The target is a SpoIIAA-like protein from Bacteroidota.

Target sequence: MIEIFPENLSSINVKYFLDQSSIESYKKILVIKYIGKYRDGSQGNDDAKYMFAKGELGCKLYDPFGIILDFSQLEYNWGDLIEKVFNIGVESDIHNVVIIGDNCSNSIGTLLNGMNSKLKATDTEWIFDNYSEAKDYLEKKI

Starting minibinder sequence: NEELERLKAAILEDFSELDDMFDEAEASGSDELFEDFYEFLNSVYEKYKNISDKRLRIMFFARFLSFMFFQ

In silico complex, binder last:
């Protein structure tokens, strides 16, 4: 029997913040911030598993009405298992929205629109490049 | 919602078949089997390139781009 450490799966840091709806203050919003590099391709599979598990842990611990997945400090280039991370909260019927940053915006845009599209990631209605717009959108859903 | 689950299942089945076809082609070294694989890969792209559900679209393109880079 060997002791294992889930933190060894990924170098990505995960931070949790609680905010609340400005419309109905009892409705808590969980912000999950992912910081670091999602490794390229299949080498990032453990990053995706870790990010997903930490996201679901947050949902289980804090029972939010909505989730903001904050990728503003995430580096992501490619790897198919990242699609799991976008499904955080879905099994619990919790809406999520995504904030992107400079080091993942082009790659996430490609995931959403394909390689030959001129559309940006932020042309998707649940993806934002700032907190204020992400929160405003999410509050109307919850 | 049930329609989206059926679409998701169809996509995953096609990727499973792509995996099987690639494994068979690689094991045999057959140019014909590699040609069949690439023909099916292109048909999978054409079949799903216009998915309207944004989250399912991410799932499809993430997996498809991995096949393009990996293969």
């Amino acid at each position: 029997m060997i002791e294992i450490f889930p933190e060894n799966l990924s170098s990505i840091n995960v931070k949790y913040f609680l905010d609340q709806s400005s419309i109905e203050s009892y409705k808590k919003i969980l912000v999950i911030k992912y910081i670091g590099k999602y490794r390229d391709g299949s080498q990032g599979n453990d990053d995706a598993k870790y990010m997903f598990a930490k996201g679901e842990l947050g949902c289980k611990l804090y029972d939010p009405f909505g989730i903001i997945l904050d990728f503003s400090q995430l580096e992501y280039n490619w790897g198919d298992l990242i699609e799991k991370v976008f499904n955080i909260g879905v099994e619990s019927d919790i809406h999520n929205v995504v904030i992107i940053g400079d080091n993942c915006s082009n790659s996430i845009g490609t995931l959403l629109n394909g390689m030959n599209s001129k559309l940006k990631a932020t042309d998707t209605e649940w993806i934002f490049d700032n907190y204020s717009e992400a929160k405003d959108y999410l509050e109307k859903k919850i | 919602n049930e329609e989206l689950e059926r679409l998701k299942a169809a996509i995953l089945e096609d990727f499973s078949e792509l995996d099987d076809m690639f494994d068979e082609a690689e094991a045999s070294g057959s140019d014909e089997l590699f040609e069949d694989f690439y023909e099916f890969l292109n048909s999978v792209y054409e079949k799903y390139k216009n998915i309207s559900d944004k989250r399912l679209r991410i799932m499809f393109f993430a997996r498809f781009l991995s096949f393009m880079f990996f293969q």

Nothing here was measured at the bench: the structures and all effects on binding are a model's predictions.

## Step 1: F69V

F69V, near the end of the binder's third helix, was predicted to be tolerated, and the starting design remained the running best. The model could not place the binder reliably with either the aromatic ring or the smaller valine, so there were no dependable contacts to compare.

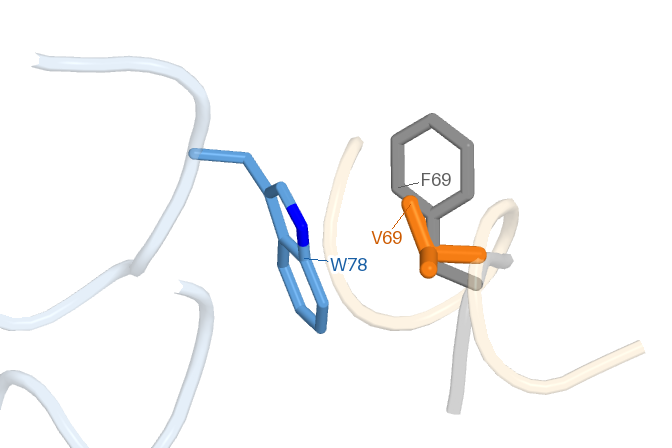
F69V beside target Trp78, with the old side chain in gray, the new one in orange and the target in blue. Here and below, any dashes link polar atoms that lie close in one sampled model; the description keeps to bonds found in a majority of the models.

## Step 2: I58P

Computed binding went down with I58P in helix 3, and Ile58 stayed. Neither version had a trustworthy placement on the target. Proline lacks the backbone NH that helical hydrogen bonds need, so a disturbed helix is a plausible cause.

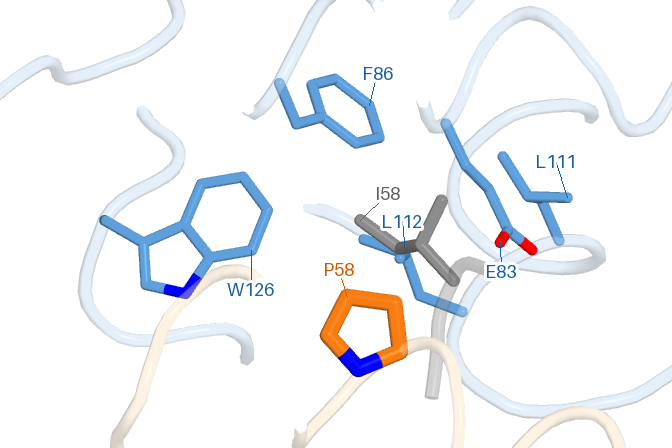
I58P with target Glu83, Phe86, Leu111, Leu112 and Trp126.

## Step 3: R55E and R57I

The pair R55E and R57I was predicted to be damaging and was dropped. It replaced two positive side chains in helix 3 with an acid and a branched hydrophobe. The binding mode was uncertain before and after, so contacts could not explain the loss or assign it to either substitution.

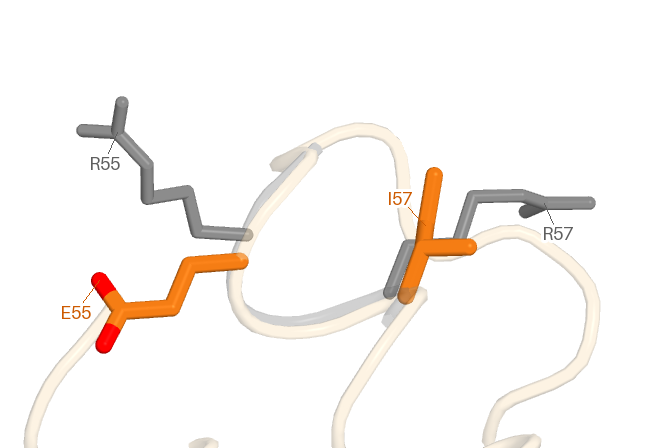
R55E and R57I, with the old binder laid onto the new pose and no target residue near enough to draw.

## Step 4: L65I

L65I left computed binding about where it was, and Leu65 was retained. This helix 3 substitution preserved size and hydrophobicity while moving the branch point closer to the backbone. The binder still had no well-defined position on the target.

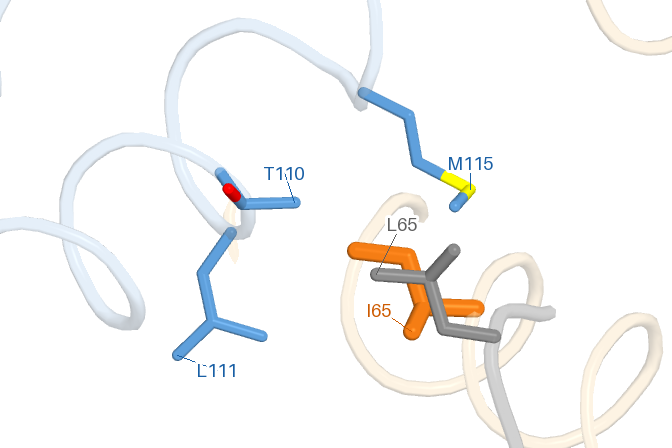
L65I with target Thr110, Leu111 and Met115.

## Step 5: M59L

With M59L, computed binding went up sharply, and the variant became the running best. The model now placed the binder with confidence, with Leu59 of helix 3 resting against target Glu83.

Although glutamate ends in a charge, its methylene groups offer a surface for an aliphatic neighbour. Leucine is also less flexible than methionine and sits well in a helix, so it may have helped settle this face of the binder. That contact alone hardly accounts for so large a gain, however.

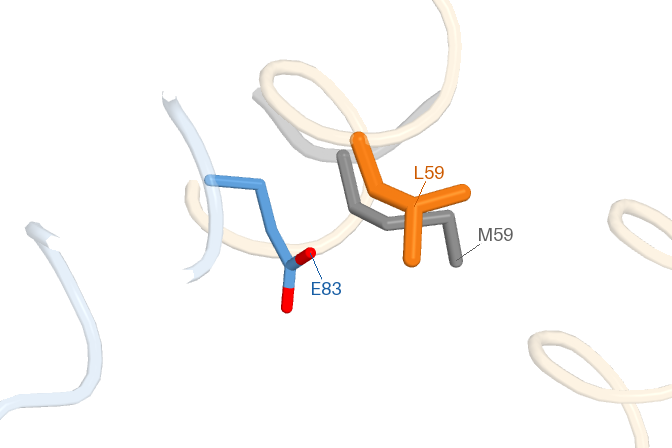
M59L next to target Glu83.

## Step 6: Y45R and F64W

Together, Y45R in helix 2 and F64W in helix 3 were predicted to be severely damaging, and neither was kept. Binder Tyr45 and Phe64 had both lain against target Met115, and the variant could no longer be docked reliably.

Aromatic rings make good partners for methionine's polarizable side chain. A charged arginine may have supplied a poorer surface, or the larger tryptophan may not have fitted, but the two effects were not separated.

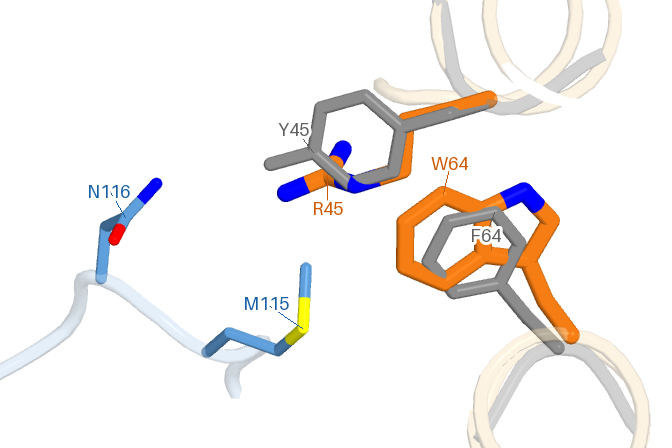
Y45R and F64W laid onto the earlier design's pose, with target Met115 and Asn116.

## Step 7: L59Y

L59Y lowered computed binding, so the running best kept Leu59. Tyrosine met target Glu83 just as leucine had, which leaves the decline unexplained by any change of partner. Taken with the earlier methionine, the result suggests that a compact, branched side chain suits this position better than a longer or aromatic one.

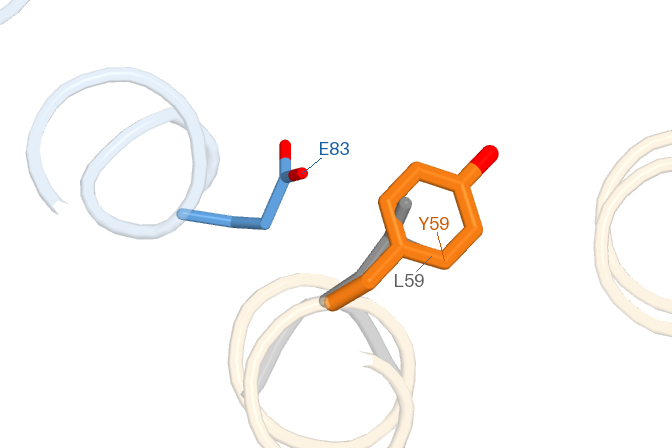
L59Y beside target Glu83.

## Step 8: F61Y

F61Y in helix 3 was predicted to be advantageous and was carried forward. Both rings lay against target Leu111 and Gly114, where a target helix gives way to a loop. Elsewhere, binder Lys54 lost its contact with target Trp126.

The added hydroxyl made no identified hydrogen bond to the target. It may suit a partly exposed spot by giving the ring a polar tip, though the contacts did not reveal the reason for the gain.

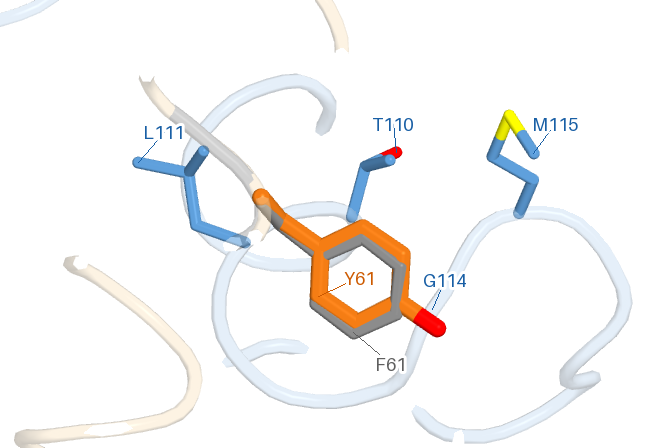
F61Y with target Thr110, Leu111, Gly114 and Met115.

## Step 9: F70K

Computed binding hardly moved with F70K, at the end of helix 3, and the running best was unchanged. Binder Phe70 had touched target Gly41 and Trp78, whereas lysine found no lasting partner. Giving up that packing at no clear cost suggests that the ring contributed little in this design.

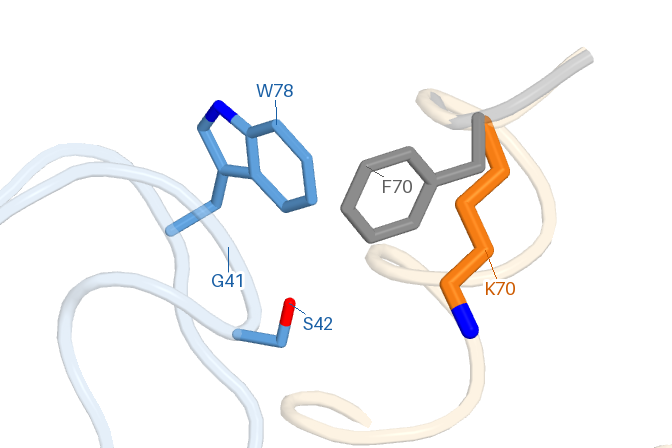
F70K with target Gly41, Ser42 and Trp78.

## Step 10: Y61H and F69L

Combining Y61H with F69L sent computed binding down, and both were discarded. Binder His61 kept the contacts with target Leu111 and Gly114 and added a hydrogen bond to the Leu111 backbone. Binder Leu69 still met target Trp78, as phenylalanine had.

The losses lay elsewhere: binder Tyr45 left target Met115, and binder Lys54 lost its hydrogen bonds to target Asn113 and the backbone of target Leu112. These may have outweighed the new bond, although neither substitution can be blamed individually.

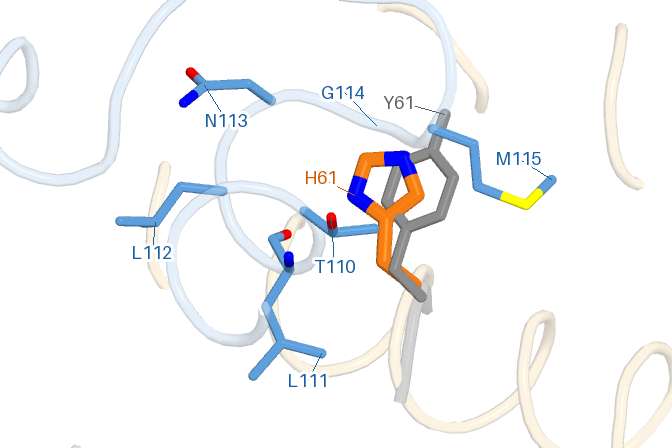
Y61H with the target stretch from Thr110 to Met115.

## Step 11: R57S and F69K

Combining R57S with F69K sent computed binding up, and both entered the running best. Binder Arg57 had leaned on target Leu112 and hydrogen-bonded to its backbone. The much shorter Ser57 bonded to the backbone of both target Leu111 and Leu112. Binder Lys69 preserved the contact with target Trp78, which is reasonable for a side chain whose long hydrocarbon stem can lie along an indole ring.

Binder Lys54 also gained a contact with target Thr124, and binder Arg63 gained a hydrogen bond to the backbone of target Asp80. Helix 3 may have seated more closely, but the credit belongs to the pair.

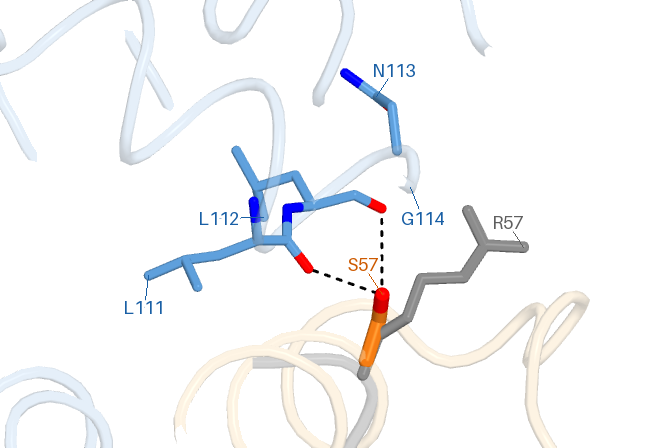
R57S with target Leu111, Leu112, Asn113 and Gly114.

## Step 12: S57N and L59Y

S57N with L59Y was predicted to be damaging, so Ser57 and Leu59 stayed. Binder Asn57 touched target Leu112 and bonded to its backbone, but lacked serine's bond to target Leu111. Binder Tyr59 remained against target Glu83, while binder Arg63 lost its bond to the target Asp80 backbone.

L59Y had already lowered computed binding on its own, so this step does not establish that asparagine was harmful.

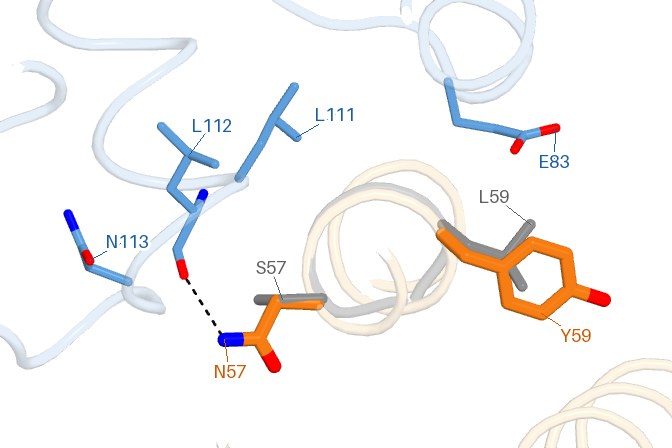
S57N and L59Y with target Glu83, Leu111, Leu112 and Asn113.

## Step 13: Y61W

The model predicted Y61W to be tolerated, without a gain that would displace Tyr61. The larger ring kept target Leu111 and Gly114 as partners and also reached target Met115. Meanwhile, binder Leu65 lost contact with that methionine, binder Lys54 left target Thr124, and the salt bridge from binder Arg63 to target Glu83 disappeared. The extra reach and these losses may have roughly cancelled.

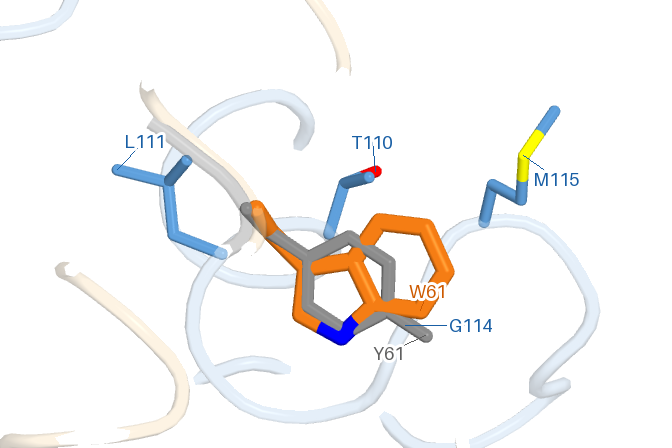
Y61W with target Thr110, Leu111, Gly114 and Met115.

## Step 14: Q71N

Q71N made essentially no difference to computed binding and was not adopted. The binder's last residue sits in the loop beyond helix 3, and neither amide engaged the target consistently. Shortening it by a methylene presumably left the interface alone.

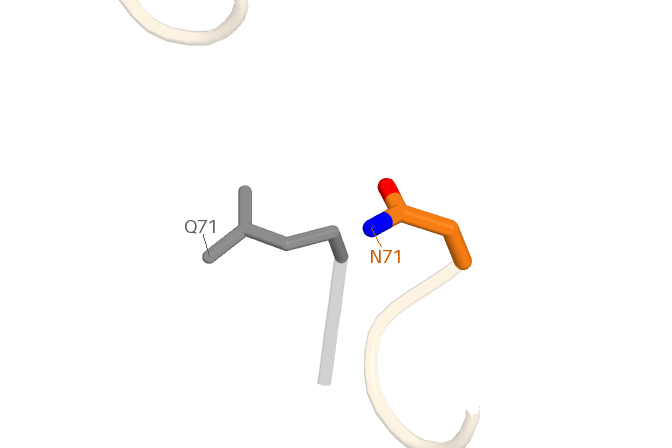
Q71N, with no target residue close enough to be drawn.

## Step 15: A62L

Computed binding fell steeply with A62L, which was rejected. Binder Ala62, in the middle of helix 3, had sat against target Asp80, and with leucine the model lost a dependable binding mode. A methyl group lets a helix approach its partner closely, so a likely reading is that there was no room for more.

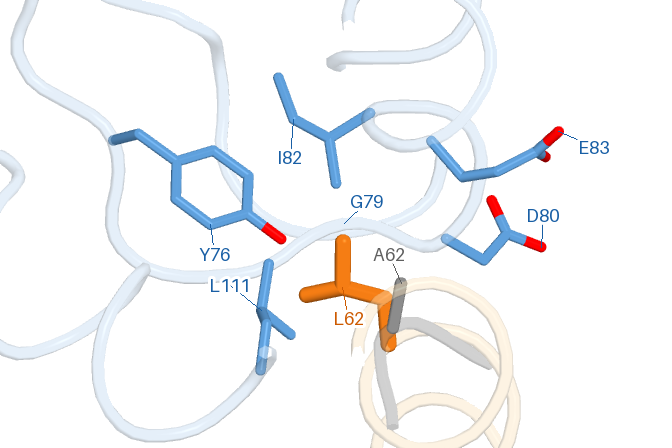
A62L laid onto the earlier design's pose, with target Tyr76, Gly79, Asp80, Ile82, Glu83 and Leu111.

## Step 16: F64L and F70H

F64L and F70H were jointly predicted to be strongly damaging, and both phenylalanines were retained. Binder Phe64 had only grazed target Met115, and Leu64 had no stable partner. Binder Phe70 had rested on target Trp78, whereas His70 just brushed target Glu125 in a shifted pose.

Binder Lys54 lost target Thr124, and binder Arg63 lost both its packing and its backbone hydrogen bond with target Asp80. The damage probably reflected this wider rearrangement, which cannot be traced to one substitution.

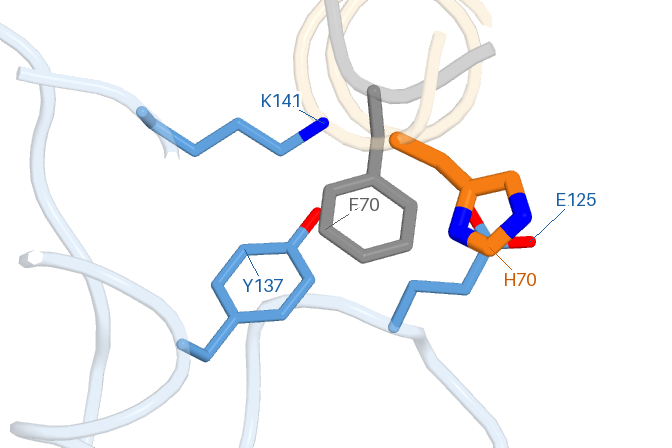
F70H with target Glu125, Tyr137 and Lys141, the old binder laid onto the new pose.

## Step 17: S66D

S66D in helix 3 raised computed binding and joined the running best. Binder Ser66 had contacted target Trp78 and Asp80 and hydrogen-bonded to the backbone of target Gly79 and Asp80. Aspartate kept the packing, lost those bonds and put a negative charge near target Asp80. Binder Arg63 also lost its bond to the target Asp80 backbone and its salt bridge with target Glu83.

These changes would ordinarily look unfavorable, and the contacts do not explain the predicted gain.

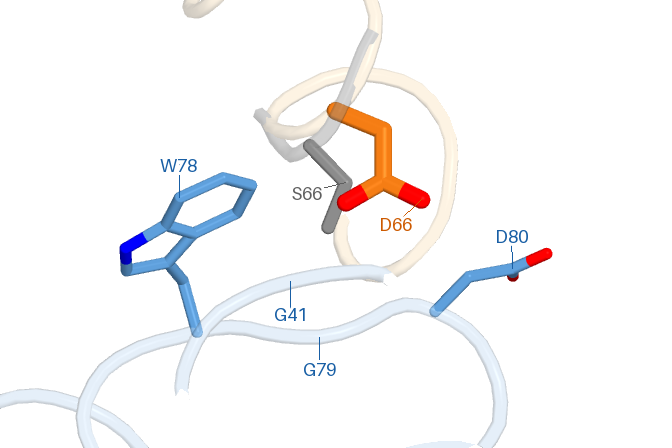
S66D with target Gly41, Trp78, Gly79 and Asp80.

## Step 18: R55F

R55F, early in helix 3, was predicted to be highly damaging, and Arg55 stayed. The arginine had hydrogen-bonded to target Asn96 and the backbone of target Phe86 while lying against target Trp126. With phenylalanine, the binder's placement became uncertain.

A phenyl ring can pack against tryptophan but cannot donate the guanidinium group's hydrogen bonds, so the loss of a polar anchor is a likely explanation.

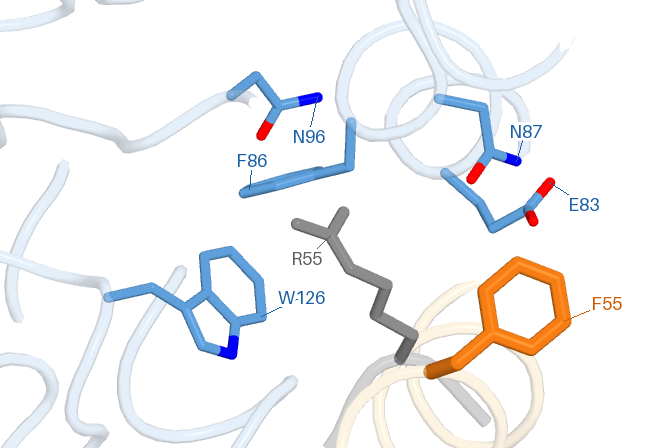
R55F laid onto the earlier design's pose, with target Glu83, Phe86, Asn87, Asn96 and Trp126.

## Step 19: A62S

With A62S, computed binding went far down, and Ala62 was kept. Alanine's contact with target Asp80 gave way to a complex the model could not define reliably. Serine adds only a hydroxyl, but that group is costly to bury without a partner, and serine favors helices less than alanine does. Alongside the leucine result, this suggests that the position needs to be both small and nonpolar.

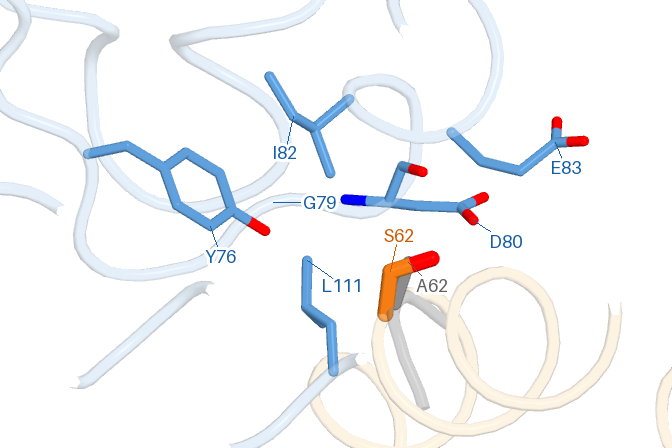
A62S laid onto the earlier design's pose, with target Tyr76, Gly79, Asp80, Ile82, Glu83 and Leu111.

## The final design and what the target wants

The best design overall carried M59L, F61Y, R57S, F69K and S66D. Its predicted binding was far better than that of the start, and its interface was modelled with confidence.

Final sequence: NEELERLKAAILEDFSELDDMFDEAEASGSDELFEDFYEFLNSVYEKYKNISDKRLSILFYARFLDFMKFQ

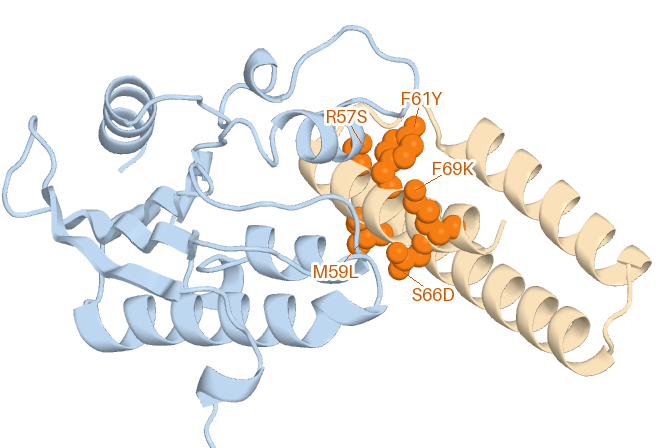
The whole final complex, with the target in pale blue, the binder in pale orange and the side chains that differ from the start as orange spheres.

The predictions favor an interface carried by helix 3. At its centre, binder Ile58 contacted target Glu83, Phe86, Leu111, Leu112 and Trp126. The clearest preferences nearby were leucine at binder position 59 against target Glu83, alanine at 62 against target Asp80, and arginine at 55 for its hydrogen bonds and packing.

Along target Leu111 to Asn116, the models favor a mix of polar groups and hydrophobic surfaces. Binder Lys54 and Ser57 bonded to the target backbone, and binder position 61 did best with tyrosine or tryptophan. Binder Tyr45, Phe64 and Leu65 gathered around target Met115. Beside target Trp78, the predictions favor binder Asp66 and Lys69, although the aspartate's benefit was unexplained and Lys69 was only introduced together with Ser57.

The predictions argue against proline at binder position 58, tyrosine at 59, leucine or serine at 62, and phenylalanine at 55. They also disfavor the pairs R55E with R57I and Y61H with F69L, as well as both pairs that replaced Phe64. The binder's tail offered some freedom, with lysine at 70 and asparagine at 71 each predicted to be tolerated.